Interviewer: Let's start with the chemistry. The target here is an Arc family DNA-binding protein from Eubacteriales, and the site is mostly helical. What makes it hard to bind?

Designer: It mixes characters. Greasy isoleucine and aromatic tyrosine sit beside polar glutamine and asparagine, with positively charged lysine and arginine close by. A binder has to cover the greasy parts without leaving the polar and charged groups poorly matched.

Interviewer: Here are the two chains, the second being a nanobody.

Target sequence: MAFKKKEDAIAYQNKYIAKTYDRINLVVPKGEKARIKSHADECGESVNAFINRAIQNQMEQDDECHEE

Starting nanobody: EVQLLESGGGLVQPGGSLRLSCAASGRSISGFIMAWFRQAPGKERELVSEISTIGITRYADSVKGRFTISRDNSKNTLYLQMNSLKPEDTAVYYCNALWLDIDGNEAYWGQGTLVTVSS

Co-folded model of the target and the binder:
């Protein structure tokens, strides 16, 4: 058993996240963060998950258009 | 709050197969990055496989081509199909659910299921 305490599990997870994921500093107009959060909540996902889904969808659209 | 319960571990011969399941309760897993980690005695816990919220899968080099991660959001369950098992795959396998968000992260771990690959 590697995790003796809850704190050890949290530390491991934070290290994994830092090693695995890039961060992007996104700004939106005042008020839009709340609208985006509300939308993501309705979809049952985090704002981060919603944004990643939106990016993937848009990039797929752009790739289709670009290759034509 | 998310609770994760792994099952499907056991003793299997080299070359055999096992399918691990991780049943989640409390919240839907559809918004989580889901993963399997493993830890062998005396070693650090390591990533085995991860599936993102948009379905992108990743595998440790040591298991590529042998293991397949999948999720069934309607059953709120994560799976790991393990084929061509080797003694090196012997470990406790842990289910992990990660909610990454701009305002903070949440992480949940299961208690683990033991997989032993031995003659």

Designer: Numbering simply runs along each chain, so it isn't a standard antibody scheme. And everything we discuss is computed, not measured: the structures are models, and binding effects are judged in silico from how favorable a model finds each interface.

Interviewer: Take N96T, in CDR3. Which is predicted to bind more tightly, this design or the template?

Designer: Neither; they look equivalent, so the template keeps N96. In the template, N96 hydrogen-bonds to the target's Q13, while T96 hardly reaches it. W109 of the binder also loses its hydrogen bond to Q13, and D101 loses one to the backbone of N48, though L100 gains packing against N48. Perhaps threonine is tolerated because it is still small and polar.

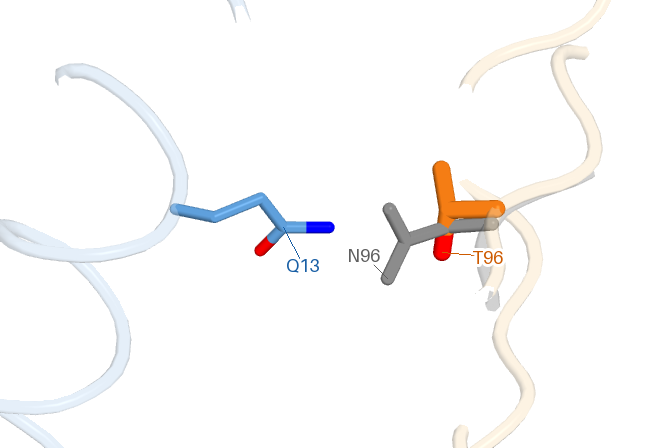
Close-up of N96T, with the old side chain in gray, the new one in orange and the target's Q13 in blue. Throughout, dashed lines are the polar contacts of just the one model drawn; some don't hold up in repeat predictions, and the text doesn't count them.

Interviewer: Next is I33L, in CDR1. Is the interaction likely to be reinforced?

Designer: No, the prediction is that it's undermined, and I33 stays. I33 packs against the target's Y21. For L33 the model settles on no reliable placement, so the contacts can't tell us why two greasy side chains of equal size come out differently.

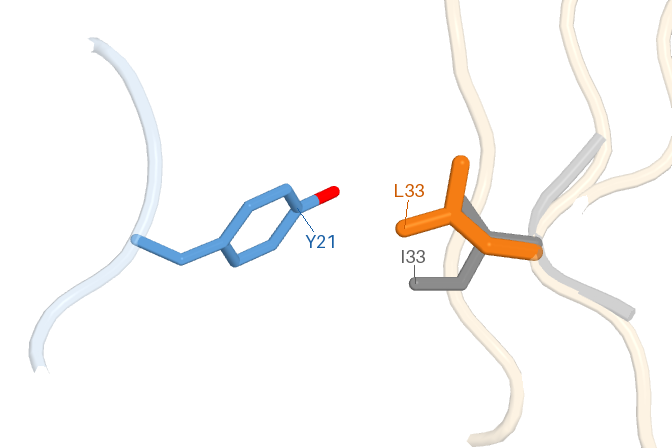
Close-up of I33L beside the target's Y21.

Interviewer: Back to CDR3 for N105Y. Is that expected to enhance affinity or reduce it?

Designer: Enhance it, and by a large margin, so Y105 joins the template. N105 touches only I17 of the target. Y105 still packs there, spreads onto Q13 and N14, and hydrogen-bonds to N14. Nearby, the binder's I102 picks up packing on N48. A plausible reason is that tyrosine offers a broad aromatic surface and a polar hydroxyl together, which suits a spot where grease meets amides.

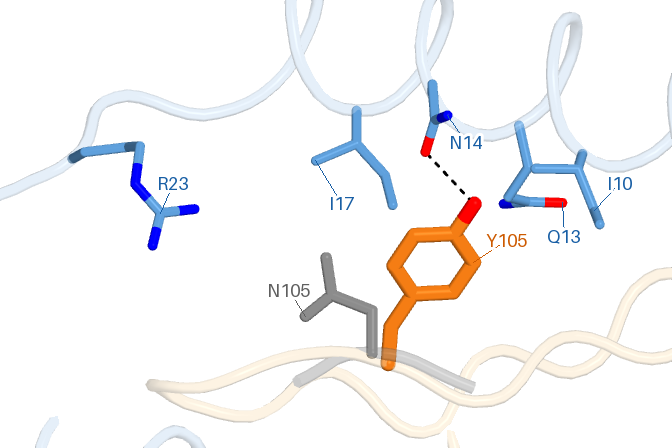
Close-up of N105Y with the target's I10, Q13, N14, I17 and R23.

Interviewer: A107V puts a larger side chain near the end of CDR3. Does it sacrifice binding strength?

Designer: Yes, some strength is predicted to be lost, and A107 stays. V107 packs on the target's Q13 just as A107 does. The losses are around it: N96 and W109 each drop a hydrogen bond to Q13, and Y94 no longer packs on A2. My inference is that the extra bulk disturbs its neighbors.

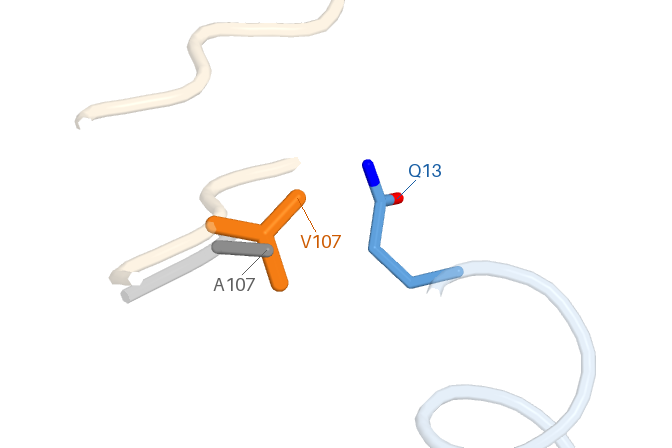
Close-up of A107V next to the target's Q13.

Interviewer: What about L100R, also in CDR3? Is it a stronger or a weaker candidate?

Designer: Much weaker, by prediction, so L100 remains. L100 packs against the target's I17 and Y21, and its backbone hydrogen-bonds to S46. R100 has no dependable modelled position, so its new contacts are unknown. Still, a charged side chain is probably a poor substitute for a greasy one beside I17 and Y21.

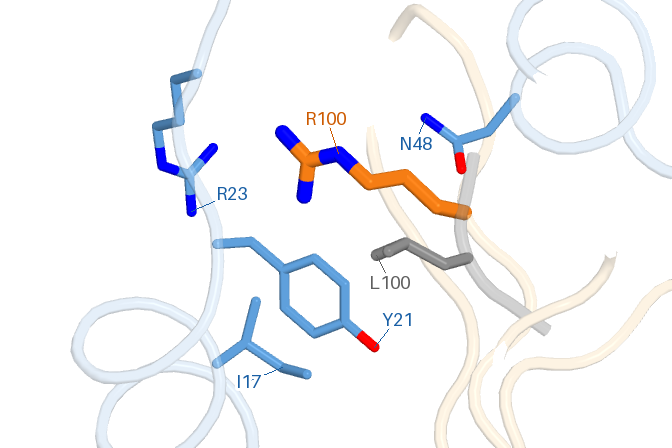
Close-up of L100R with the target's I17, Y21, R23 and N48.

Interviewer: Now three mutations at once: S30R in CDR1, T53S in CDR2 and L100F in CDR3. True or false: together they boost the predicted affinity?

Designer: False; it's expected to go down, and none of the three is kept. R30 gains a hydrogen bond to the backbone of the target's C43, where S30 has no steady contact, but it also sits near R53, another positive charge. S53 grazes A49 much as T53 does. F100 keeps L100's contacts and adds N48. Elsewhere L98 gains Y21 and I102 gains K33, yet D101 loses its packing on S46 and its hydrogen bonds to the backbones of V47 and N48. The losses at D101 may matter, but this design can't say which mutation is to blame.

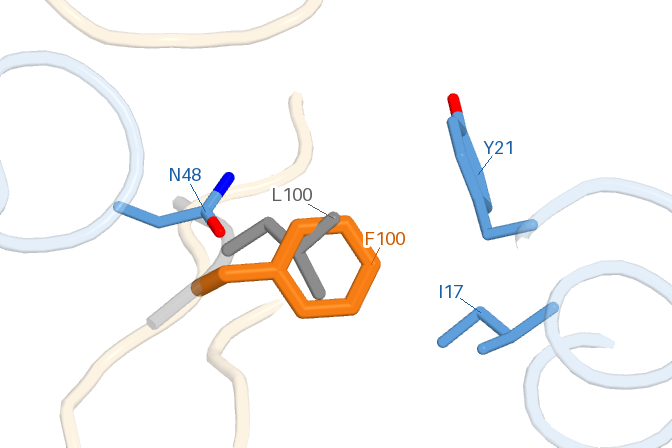
Close-up of L100F, one of the three mutations, with the target's I17, Y21 and N48.

Interviewer: D101M changes that CDR3 aspartate directly. Which is predicted to bind more tightly, it or the template?

Designer: The template, so D101 stays. D101 packs on the target's S46 and hydrogen-bonds to the backbones of V47 and N48. M101 only brushes S46 and N48, and the binder's L100 loses its packing on I17. The likely reason is simple: methionine's nonpolar side chain can't replace those hydrogen bonds.

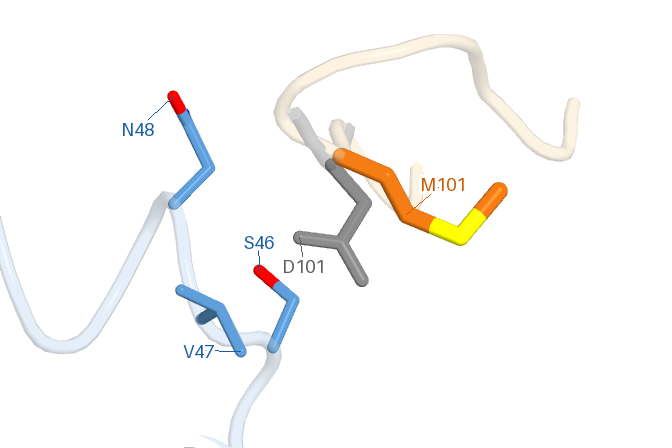
Close-up of D101M with the target's S46, V47 and N48.

Interviewer: Y105I puts an aliphatic side chain at position 105. Is the interaction likely to be reinforced?

Designer: No, it's likely to be badly undermined, and the template keeps Y105. I105 still packs on the target's I17 but gives up Q13, N14 and the hydrogen bond to N14. I102 also loses N48. The binder's D103 forms a salt bridge with K33, but that evidently doesn't compensate in the prediction. It seems grease alone isn't enough here.

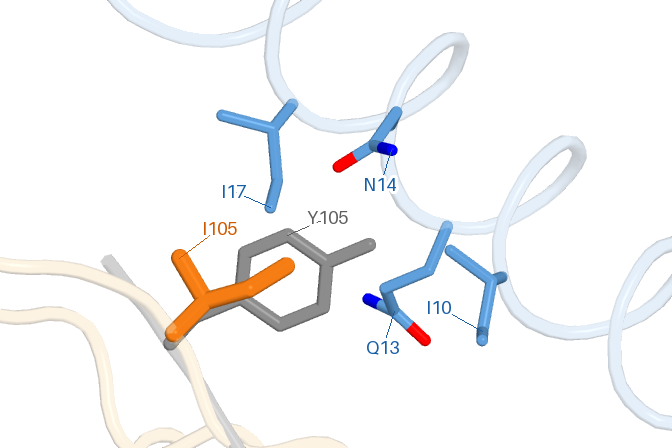
Close-up of Y105I with the target's I10, Q13, N14 and I17.

Interviewer: And I102Y, still in CDR3: expected to enhance affinity or reduce it?

Designer: Enhance it, plainly, so Y102 is carried forward. I102 packs on the target's V47 and N48, with a backbone hydrogen bond to R23. Y102 gives those up except for V47, but packs on K33 and hydrogen-bonds to it, while D101 gains packing on V47. An aromatic ring with a hydroxyl probably suits a lysine better than a plain greasy chain does.

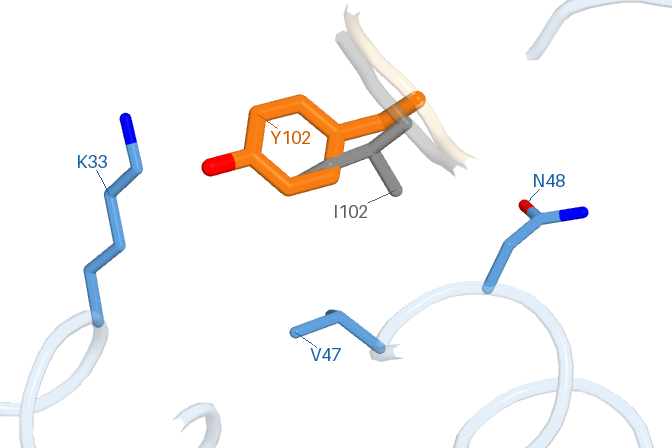
Close-up of I102Y with the target's K33, V47 and N48.

Interviewer: A107G trims position 107 down to no side chain. Does that sacrifice binding strength?

Designer: No, strength is predicted to be preserved, though with no gain the template keeps A107. G107 barely meets the target's Q13, where A107 packs. Meanwhile the binder's Y105 gains a hydrogen bond to the backbone of I10, which may offset the loss.

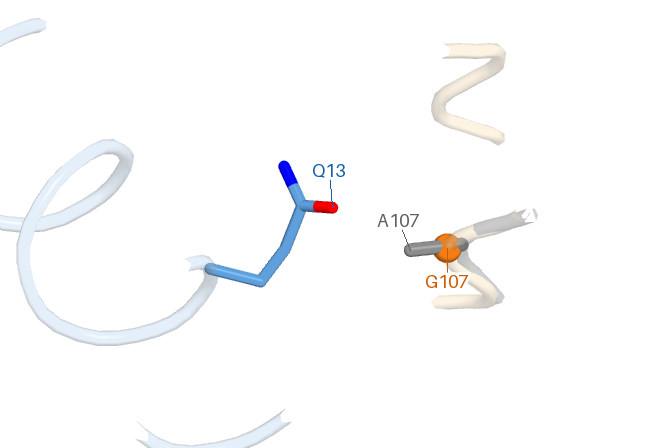
Close-up of A107G next to the target's Q13.

Interviewer: L100Y brings a tyrosine to position 100. Stronger or weaker candidate?

Designer: Weaker, it seems from the prediction, so L100 stays. That isn't what the contacts suggest. Y100 still packs on the target's I17 and Y21, keeps the backbone hydrogen bond to S46 and adds one to R23, while T53 gains packing on A49. Nothing in that list explains the drop.

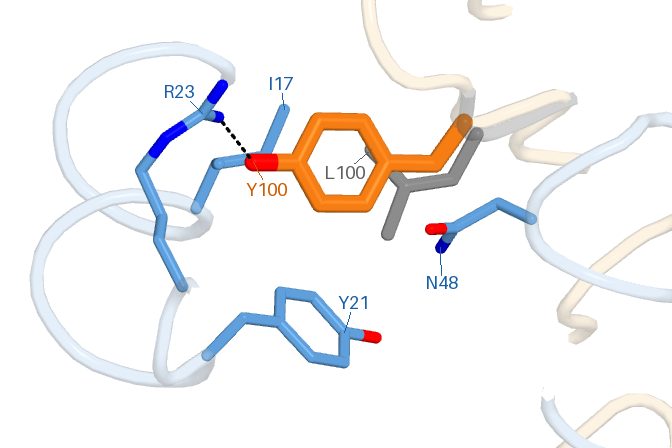
Close-up of L100Y with the target's I17, Y21, R23 and N48.

Interviewer: With Y102D, position 102 becomes acidic, facing a positively charged region. True or false: it boosts predicted affinity?

Designer: False; affinity is expected to fall, and Y102 stays. D102 does form a salt bridge with the target's K33, and its backbone hydrogen-bonds to R23. T53 gains packing on A49 too. But Y102's packing on K33 and V47 disappears. I infer that the small acid can't make up for the lost aromatic surface.

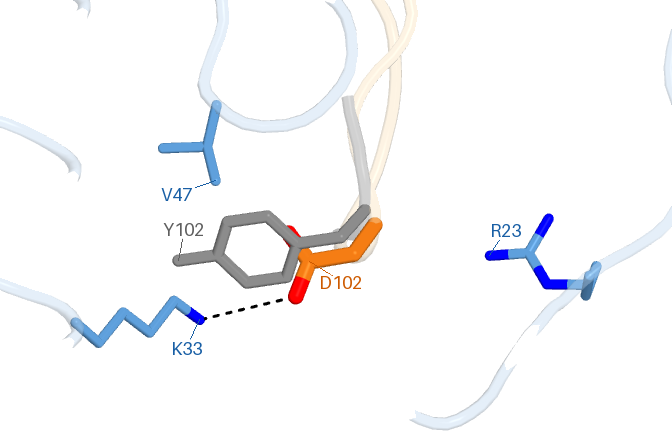
Close-up of Y102D with the target's R23, K33 and V47.

Interviewer: Another triple: I54A in CDR2, with L100I and Y105L in CDR3. Which is predicted to bind more tightly, this or the template?

Designer: The template, by a wide margin, so all three are dropped. A54 loses the packing on the target's R53 and all but a graze of Q56. I100 keeps Y21 and the backbone hydrogen bond to S46 but loses I17. L105 keeps only I17, losing Q13 and N14. That last change resembles Y105I, so it may well contribute, but the three effects aren't separated.

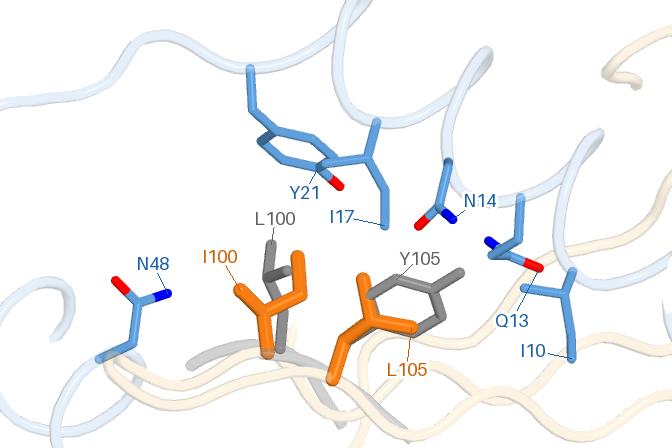
Close-up of L100I and Y105L with the target's I10, Q13, N14, I17, Y21 and N48.

Interviewer: And E50D in CDR2, combined with D101S and Y102F in CDR3? Is the interaction likely to be reinforced?

Designer: No, likely strongly undermined, and the template is unchanged. D50 keeps E50's hydrogen bonds to the target's Y16 and Y21. S101 has no steady contact, so the packing on S46 and V47 and the backbone hydrogen bonds go. F102 packs on K33, V47 and I36 but can't hydrogen-bond to K33. L100 also loses I17 and Y21, and R58 loses Y16. There are small gains: G31's backbone bonds to S46, T53 packs on A49 and I54 on N52. Losing the acid at 101 is a reasonable suspect, not a proven one.

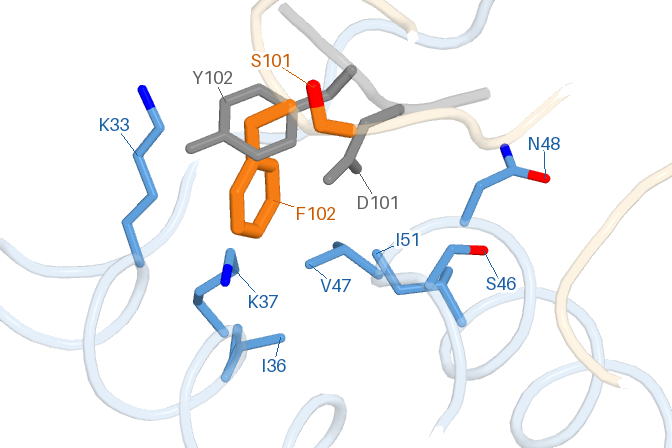
Close-up of D101S and Y102F with the target's K33, I36, K37, S46, V47, N48 and I51.

Interviewer: Then I56R in CDR2, with D101E and A107G in CDR3. Expected to enhance affinity or reduce it?

Designer: Enhance it, plainly, and all three enter the template. R56 packs on and hydrogen-bonds to the target's Q56, where I56 has no steady contact. E101 retains every contact of D101, as expected when the acid is kept. G107 again barely touches Q13, and Y105 again bonds to the backbone of I10. A107G alone looks neutral, so the gain probably needs I56R, D101E or the combination, but we can't say which.

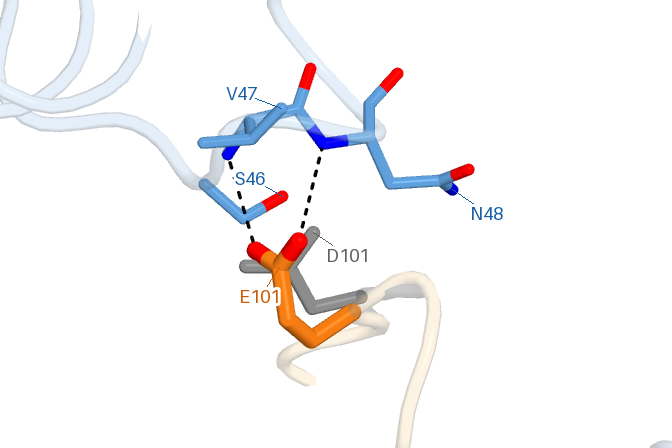
Close-up of D101E, one of the three mutations, with the target's S46, V47 and N48.

Interviewer: N96L returns to position 96 with a greasy side chain. Does it sacrifice binding strength?

Designer: Yes, some predicted strength is sacrificed, so N96 stays. L96 barely touches the target's Q13 and can't replace N96's hydrogen bond. Y105 gains a hydrogen bond to Q13 and W109 packs on it, but L98 loses its packing there. Alongside N96T, this hints that the position prefers a small polar side chain to a greasy one.

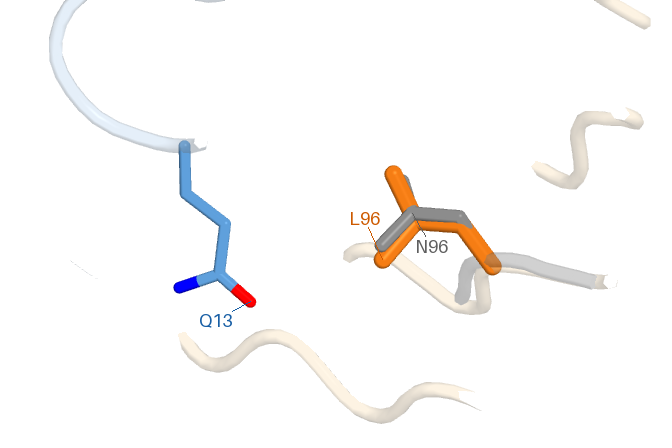
Close-up of N96L next to the target's Q13.

Interviewer: So which design is the overall best?

Designer: The current template, which carries I56R, D101E, I102Y, N105Y and A107G. It is predicted to bind far better than the start, though whether it really binds is unknown.

Final nanobody: EVQLLESGGGLVQPGGSLRLSCAASGRSISGFIMAWFRQAPGKERELVSEISTIGRTRYADSVKGRFTISRDNSKNTLYLQMNSLKPEDTAVYYCNALWLEYDGYEGYWGQGTLVTVSS

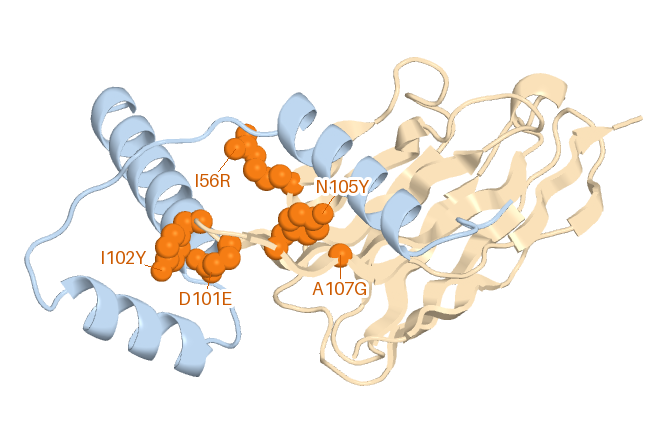
The whole final complex, with the target in pale blue, the binder in pale orange and the side chains that differ from the start as orange spheres.

Interviewer: What, then, does this target want from a binder?

Designer: The predictions favor a CDR3 that pairs aromatic reach with polar groups. Position 105 wants tyrosine, covering the target's Q13, N14 and I17; asparagine and isoleucine both fare much worse. Position 102 also favors tyrosine, against K33 and V47, over isoleucine or aspartate. Position 101 wants an acid to hold the backbones of V47 and N48, and methionine fails to do so. Position 100 favors leucine against I17 and Y21: arginine is heavily penalized, tyrosine less so, and phenylalanine and isoleucine appear only in losing combinations. Near Q13, keep 96 small and polar and 107 very small. In CDR1, keep I33. In CDR2, arginine at 56 is promising but not isolated. What to avoid, then, is charge at 100, bulk at 107, grease at 96, and giving up tyrosine's surface at 102 or 105 for a single new salt bridge.